Interviewer: What chemical problem does this site pose?

Designer: It mixes opposites. The target, a leucine-rich repeat domain-containing protein, shows greasy side chains close to acidic ones, with polar loops between them. A binder must bury carbon against the first, offer positive charge or hydrogen bonds to the second, and avoid putting either in the wrong place.

Interviewer: Here are the sequences, each chain numbered sequentially from its first residue.
Target: MKNLLVLIVGCLMVNQTYAQWTAVTDPNFEAFLEANGMGDGIPNNGQVLTANIENVTVLDLPSSAEVSDLTGIEDFSALEFLDFSANNVASVDLSQNTALHFTS
Starting antibody, VH and VL: VH: EVQLVQSGAEVKKPGESLNISCKASGYSSTVKYIAWVRQLPGKGLEWMGIIDIDDSEIRYSPSFQGQVTISADKSISTAYLQWRSLKASDSAVYYCARFLKKISLFYLWGRGTLVTVSS VL: QSVLTQPPSVSGAPGQRVTISCAGSSSDIDDDSEVYWYQQLPGTAPKLLIYGNDIRRSGVPDRFSGSKSGTSASLAITGLQAEDEADYYCQSQADSDDGPAVFGTGTKVTVL

Folding the sequences together gives this model.
Amino acid sequence: MKNLLVLIVGCLMVNQTYAQWTAVTDPNFEAFLEANGMGDGIPNNGQVLTANIENVTVLDLPSSAEVSDLTGIEDFSALEFLDFSANNVASVDLSQNTALHFTS
Amino acid sequence: EVQLVQSGAEVKKPGESLNISCKASGYSSTVKYIAWVRQLPGKGLEWMGIIDIDDSEIRYSPSFQGQVTISADKSISTAYLQWRSLKASDSAVYYCARFLKKISLFYLWGRGTLVTVSS
Amino acid sequence: QSVLTQPPSVSGAPGQRVTISCAGSSSDIDDDSEVYWYQQLPGTAPKLLIYGNDIRRSGVPDRFSGSKSGTSASLAITGLQAEDEADYYCQSQADSDDGPAVFGTGTKVTVL
């Protein structure tokens, strides 16, 4: 459910017992993340653990990743370098990626 | 987070071979390029070569072409630097670094491998 | 071989400002290339300090600043502290098809 943002704010006051997850709508992007230790260990479930992506600083997507939609990127809050130029991504919203210094 | 773990210090004699390693750990298969950098005692940094981990394509610095061999094992995210016959002048610290090729940036450095070659 | 020229050493008292110059040819530093800075504390590996001419790596204090003008770059350290005593290297993107990097000769910063 996309109402999780309100729940996350509430959980900051209670915390500790719930994992946060990030929706990843492109199964190719999810597969890339799962294969590289940035997933939740459950392939093809449309999500990854936020804890496994929030400290990632460099994301260099190879052409073999075949990513077309970077939904989920908004939770890469530490991301400094993003290269998706070898992939077929038409548009991306990077407004939440305030640490970015290089994007291609 | 990615870390670069280098093999331990080496004490060698002239003429001996050596293979030192640099393993990317963490979400390590996102590391595409590893650079090797030499630092002679009391001297500056010299890039030696850069390897693409995925396809083992290598670019050597002209100063190091034919002097060392750089290789990689993609399955364990490890790059290697090899000498067939060490010289005393090879005594140095050898660093590996995660290289961001699009901007030519040595983003993250290993701790270095000290190589001492003496008779 | 191409290198960037840095002064061998600079020194300052605690709290003072020091600057480190980094000079290249037009083929090493131009309007389209970037200059990066690395700090090497005694006995340790280099670490990235500044990239993109003036962008501090996360965790780098704002008393470190970089700039580039013409064929030169500069690193400034204000409020100099004892832990700033280190070697500093600039690096440019090489202008050639084959050249990915040109390192500076290195500058030792001494805190008096």

Designer: One caution: everything we discuss, structures and outcomes alike, is a structural model's prediction, plausible but not tested by measurement. I'll call the best design so far the parent.

Interviewer: The first round puts phenylalanine in place of VH Tyr27 and proline in place of VH Leu100. Is that a stronger binder than the parent, or a weaker one?

Designer: A far weaker one, by prediction, so the parent stays. Tyr27 rests on the target's Met38 and Val56, and Leu100 on its Val58 and Phe81. The model finds no dependable placement for the double variant, so its new contacts can't be read. Phenylalanine is a mild change; proline, which stiffens the backbone and shrinks the side chain, is the likelier culprit, but this round can't separate them.

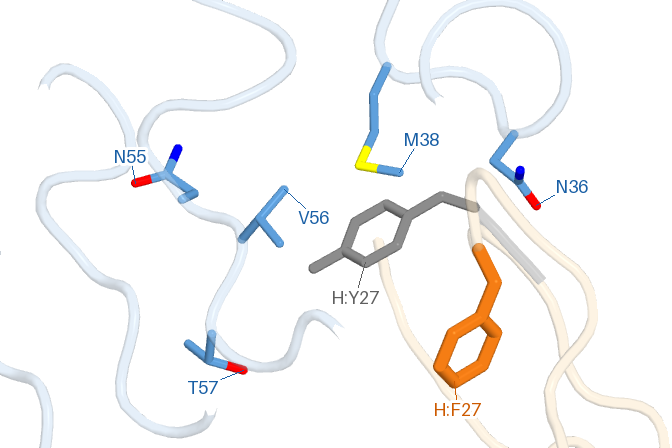
VH Tyr27 (gray) and its phenylalanine replacement (orange), laid onto the earlier pose, near target residues Asn36, Met38 and Val56 (blue). In every panel, a dashed line is a polar contact in that particular model; some don't hold up in repeat predictions, and the text doesn't count them.

Interviewer: Next, valine in place of VH Tyr27 and leucine in place of VH Arg98. Is this likely to hurt the interaction?

Designer: No, it is predicted to help, and both edits carry forward. Oddly, the edited residues touch less: Val27 reaches only Gly37, and Leu98 loses Arg98's contact with Val58. The gains are next door, where VH Thr30 now hydrogen-bonds with the backbone of Val58 and Asp60 and touches Leu59. Perhaps the smaller residue 27 lets that loop settle closer, but the contacts don't prove it.

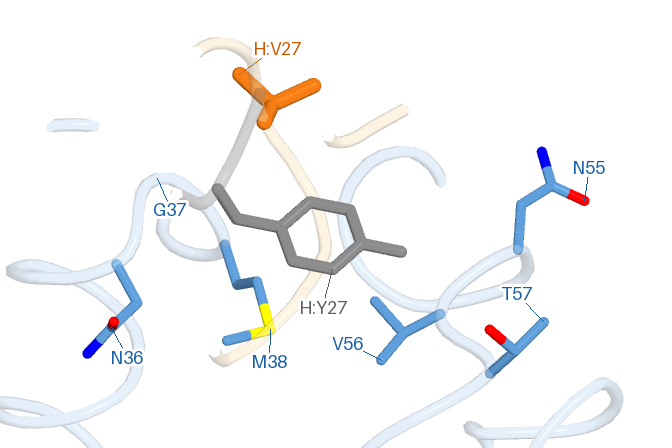
Valine in place of VH Tyr27, with target residues Gly37, Met38 and Val56.

Interviewer: Arginine in place of VH Leu100, alone. Is it an improvement over the parent?

Designer: No, it's a large step backward in the model, and leucine stays. Leu100 sits in CDR-H3 against Val58 and Phe81, both greasy. Arginine probably fails because burying its charge there is costly; the model gives no reliable pose to check.

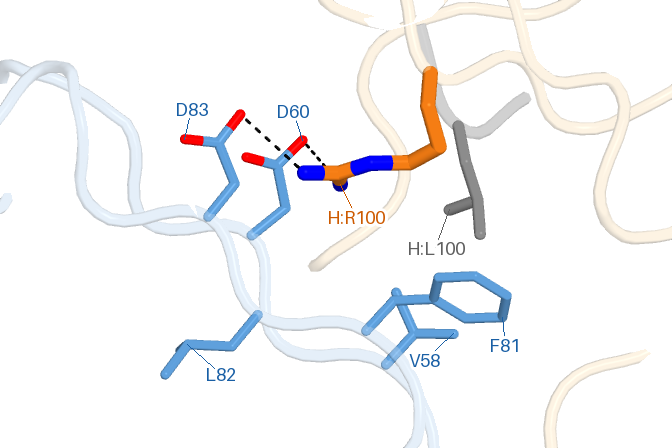
Arginine in place of VH Leu100, with target residues Val58, Phe81 and Asp83.

Interviewer: Then threonine in place of VH Val27, with tyrosine in place of VH Leu100. Is complex formation favoured or disfavoured?

Designer: Strongly disfavoured, according to the prediction; neither edit is kept. Val27 has only its small contact with Gly37 to lose, while Leu100 holds the Val58 and Phe81 patch. Tyrosine is bulkier and carries a polar hydroxyl, which may not suit that pocket. With two edits and no trustworthy pose, the blame remains provisional.

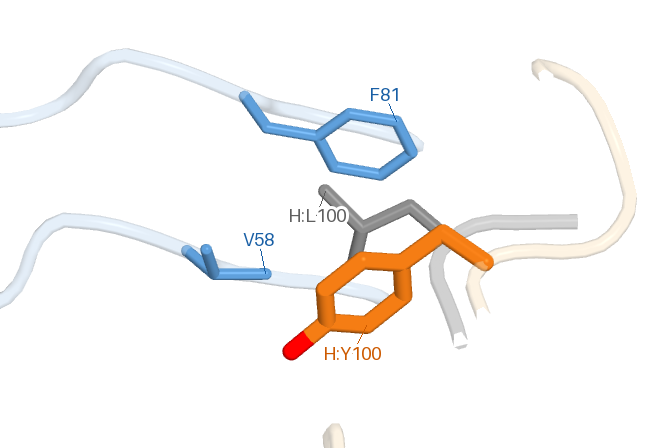
Tyrosine in place of VH Leu100, with target residues Val58 and Phe81.

Interviewer: Arginine in place of VH Lys32. Will the binder engage the target more strongly?

Designer: Yes, more strongly, the model predicts, and Arg32 joins the parent. Lys32, in CDR-H1, already lies against Asp60 and Pro62. Arginine keeps those contacts and adds a salt bridge with Asp60 and a hydrogen bond to the backbone of Leu61. The likely reason is that arginine can pair with an acid and still have hydrogen-bonding capacity to spare.

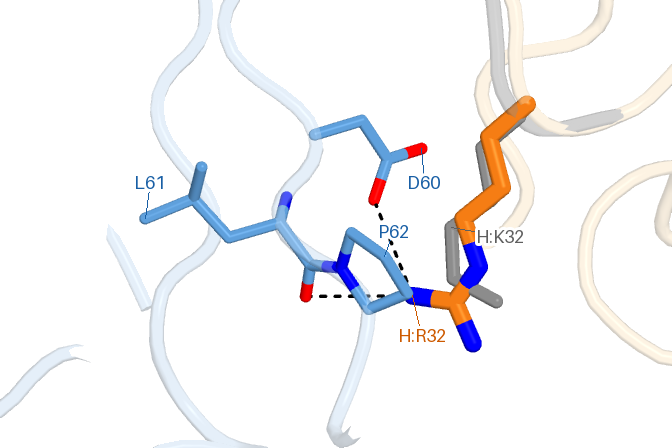
Arginine in place of VH Lys32, with target residues Asp60, Leu61 and Pro62.

Interviewer: Threonine in place of VH Val27, this time by itself. Stronger than the parent, or weaker?

Designer: Neither; it is predicted to bind equivalently, so valine stays. Val27 touches Gly37, and threonine, similar in size, only grazes Gly37 and Met38. There seems to be little here to win or lose. That also makes Leu100 the likelier source of the earlier collapse, when these two positions changed together.

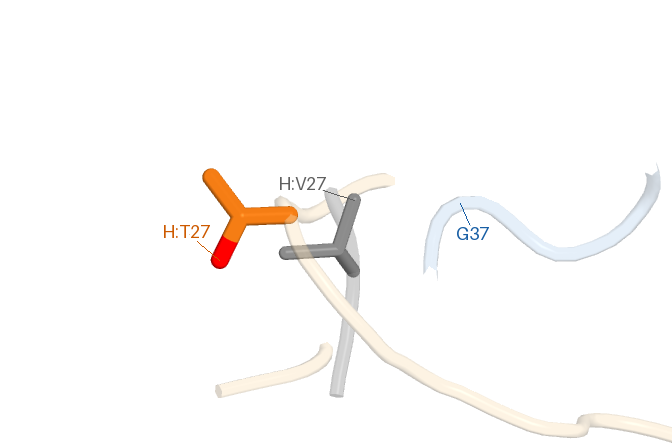
Threonine in place of VH Val27, with target residue Gly37.

Interviewer: Three edits now: histidine in place of VH Arg32, tyrosine in place of VH Ile103, and leucine in place of VL Ile55. Is that likely to hurt the interaction?

Designer: No, the predicted strength stays about the same, and the parent is unchanged. His32 keeps a hydrogen bond to Asp60 but loses the salt bridge and the link to Leu61. Tyr103 trades Ile103's contact with Phe102 for His101 and Thr103, still touches Phe81, and adds backbone hydrogen bonds. Leu55 stays on His101, as Ile55 did. The whole pose shifts, so gains and losses may simply cancel.

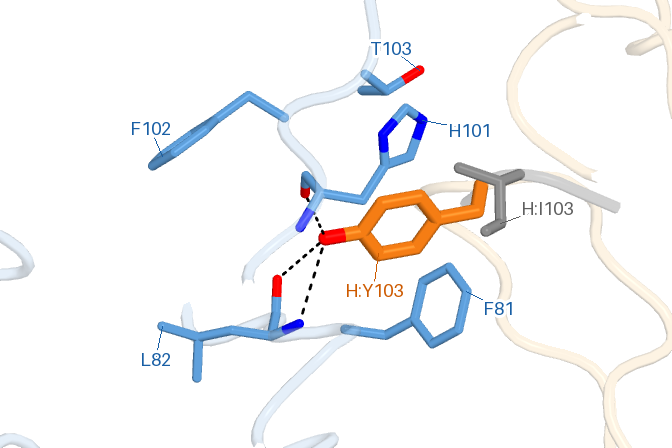
Tyrosine in place of VH Ile103, with target residues Phe81, Leu82, His101 and Phe102.

Interviewer: Serine in place of VH Leu100. Is it an improvement over the parent?

Designer: No, a big step backward is predicted, and leucine stays again. Serine is small and polar, so it probably leaves Val58 and Phe81 without a greasy partner. No dependable pose emerges.

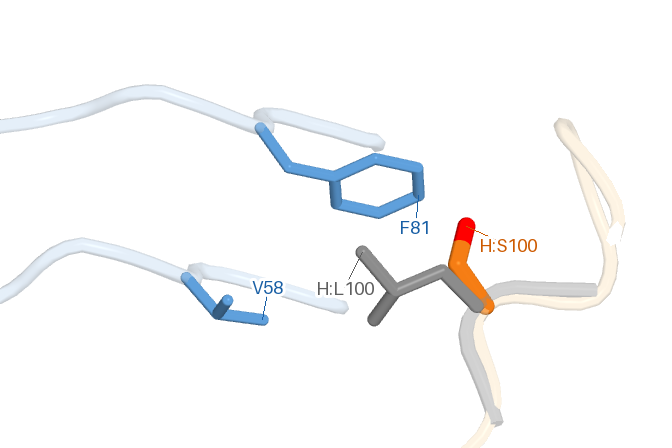
Serine in place of VH Leu100, laid onto the earlier pose, with target residues Val58 and Phe81.

Interviewer: Lysine in place of VH Tyr33 and valine in place of VH Tyr107. Favoured or disfavoured?

Designer: Strongly disfavoured in the model, and both tyrosines remain. Tyr33 only grazes Asp60, whereas Tyr107 hydrogen-bonds to Thr57 and Glu80 and rests on Val58. Valine cannot make those side-chain hydrogen bonds, a plausible cause, though lysine's share is unknown and the variant's pose is unreliable.

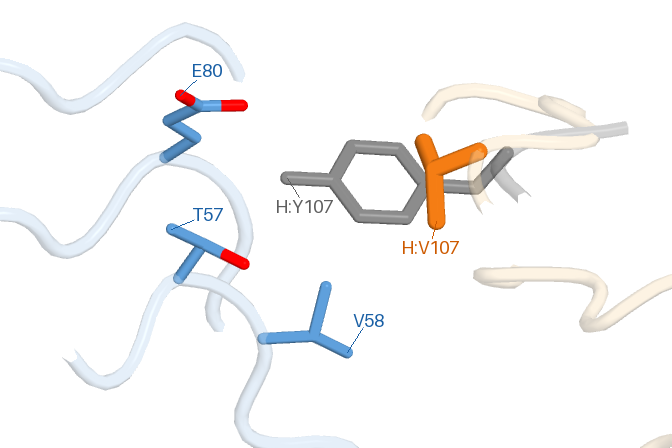
Valine in place of VH Tyr107, laid onto the earlier pose, with target residues Thr57, Val58 and Glu80.

Interviewer: Histidine in place of VH Ser29, asparagine in place of VH Tyr107, and glutamine in place of VL Arg57. Does the binder engage more strongly?

Designer: No, far less strongly, by prediction, and all three are dropped. Ser29 hydrogen-bonds to Thr57 and to the backbone of Val58; Tyr107 does the work just described; Arg57 hardly meets Glu80. Asparagine is polar but lacks tyrosine's aromatic ring, and histidine is much bulkier than serine. Either could matter, and without a dependable pose the round can't say which.

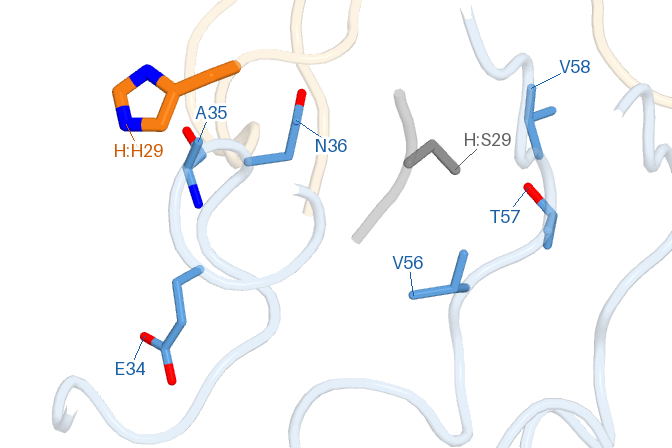
Histidine in place of VH Ser29, laid onto the earlier pose, with target residues Asn36, Thr57 and Val58.

Interviewer: Over to the light chain: leucine in place of VL Tyr51. Stronger or weaker?

Designer: Neither; equivalent binding is predicted, and tyrosine stays. Tyr51 hydrogen-bonds to Glu80 and touches His101. Leucine keeps only the His101 contact, but VL Arg57 now forms a salt bridge with Glu80. That replacement partner for the acid may explain the even result.

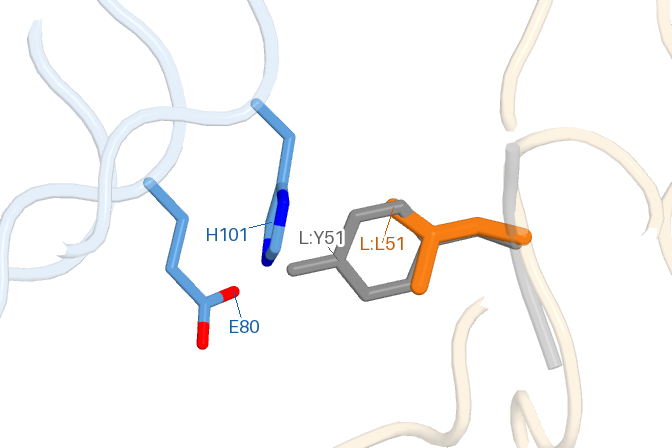
Leucine in place of VL Tyr51, with target residues Glu80 and His101.

Interviewer: Tyrosine in place of VH Val27, plus tryptophan in place of VH Ser28. Is this likely to hurt?

Designer: No, the modelled interaction stays about the same, and the parent stands. Tyr27 still touches Gly37. Trp28 gains real contact with Asn52, Asn55 and Val56, where Ser28 made little. VL Glu34 loses a hydrogen bond to His101, but the contacts don't fully explain why the added surface brings no gain.

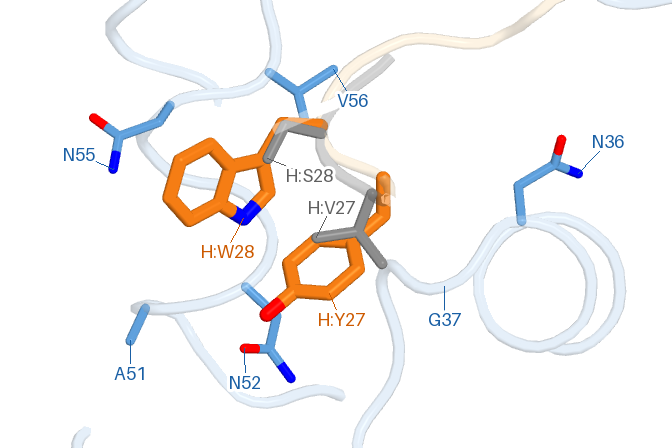
Tyrosine in place of VH Val27 and tryptophan in place of VH Ser28, with target residues Gly37, Asn52, Asn55 and Val56.

Interviewer: Serine in place of VH Thr30, arginine in place of VH Leu98, and tryptophan in place of VH Tyr107. An improvement over the parent?

Designer: Yes, a predicted improvement, and all three carry forward, which restores the original Arg98. Ser30 gives up Thr30's hydrogen bonds near Val58 and Asp60 and rests on Phe32 and Asn36. Arg98 touches Val58 again. Trp107 loses Tyr107's hydrogen bonds but lies against Val58 and Glu80. Its large aromatic surface may help, yet no single edit can claim the gain.

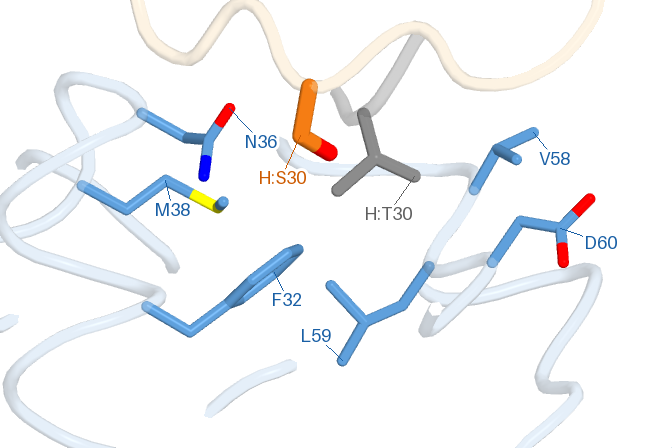
Serine in place of VH Thr30, with target residues Phe32, Asn36, Val58 and Asp60.

Interviewer: Threonine in place of VH Ser28, asparagine in place of VH Tyr33, and isoleucine in place of VL Tyr51. Favoured or disfavoured?

Designer: Strongly disfavoured, the model predicts, so none is kept. Thr28 holds Met38 but loses Ser28's hydrogen bond to the backbone of Asn52. Asn33 loses Tyr33's contact with Asp60, and Ile51 loses the hydrogen bond to Glu80. VH Lys102 also drops its salt bridge with Asp83. Several small losses may add up; the round can't rank them.

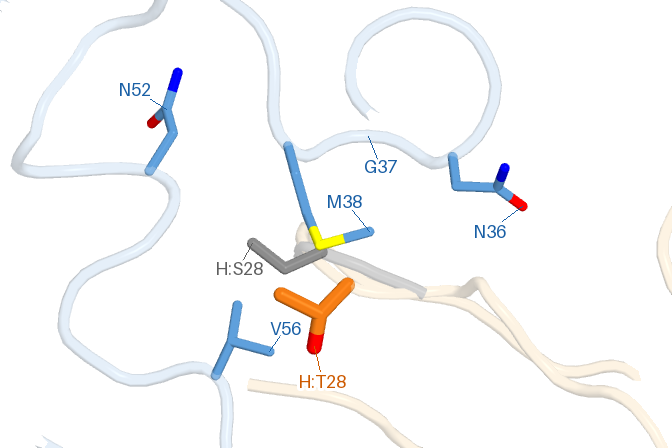
Threonine in place of VH Ser28, with target residues Met38, Asn52 and Val56.

Interviewer: Isoleucine in place of VH Arg32. Will it engage the target more strongly?

Designer: No, less strongly, by prediction, and arginine stays. Isoleucine still touches Asp60 and Pro62, but an uncharged, nonpolar side chain cannot keep the salt bridge with Asp60 or the hydrogen bond to Leu61. The Lys102 salt bridge with Asp83 disappears too, which may add to the loss.

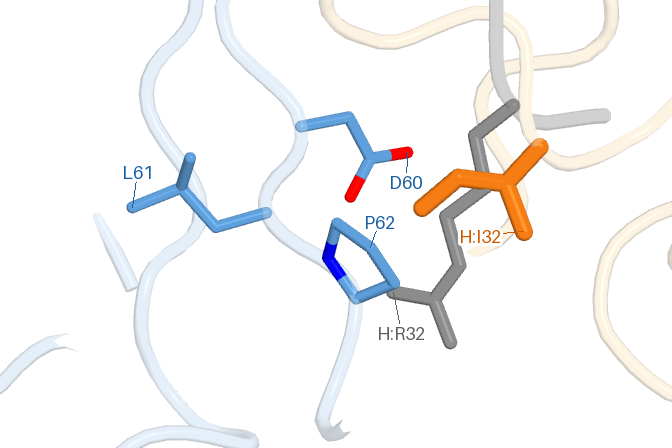
Isoleucine in place of VH Arg32, with target residues Asp60, Leu61 and Pro62.

Interviewer: So which design ends up best?

Designer: The parent from the serine, arginine and tryptophan round. It differs from the start by valine at VH 27, serine at 30, arginine at 32 and tryptophan at 107, and is predicted to bind far better than the starting design.
Final antibody, VH and VL: VH: EVQLVQSGAEVKKPGESLNISCKASGVSSSVRYIAWVRQLPGKGLEWMGIIDIDDSEIRYSPSFQGQVTISADKSISTAYLQWRSLKASDSAVYYCARFLKKISLFWLWGRGTLVTVSS VL: QSVLTQPPSVSGAPGQRVTISCAGSSSDIDDDSEVYWYQQLPGTAPKLLIYGNDIRRSGVPDRFSGSKSGTSASLAITGLQAEDEADYYCQSQADSDDGPAVFGTGTKVTVL

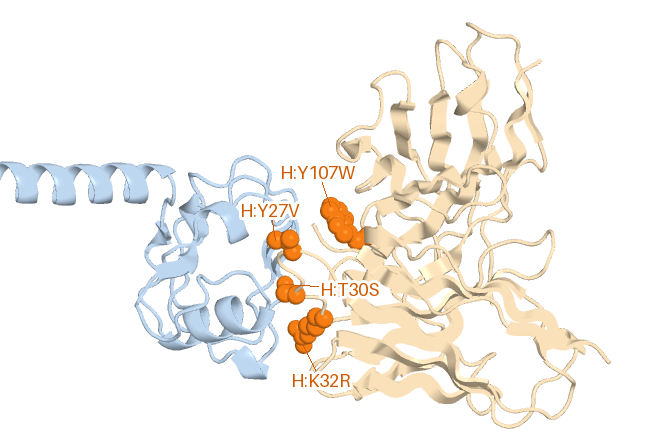
The whole final complex, with the target in pale blue, the binder in pale orange, and the side chains that differ from the start as orange spheres.

Interviewer: What does this target want from a binder?

Designer: The predictions most clearly favor leucine at VH 100, against Val58 and Phe81. Arginine and serine each fail there alone, and proline and tyrosine fail in company, so avoid charge, polarity or a poor fit.

At VH 32 they favor arginine, which answers Asp60 and Leu61. Lysine and isoleucine rank lower; histidine merely holds level alongside other edits.

At VH 107 they lean towards a large aromatic: tyrosine works, tryptophan arrives with a gain, and valine and asparagine appear only in failing combinations. VH Tyr33 also looks worth keeping, though both of its replacements came with other edits.

VH Lys102 pairs with Asp83 and was never changed itself, so keeping its positive charge is a sensible inference. VH 27 is forgiving, with valine, threonine and tyrosine all workable, and VL 51 accepts leucine. Spend effort on the greasy patch and the acids first, and change one residue at a time where the cause matters.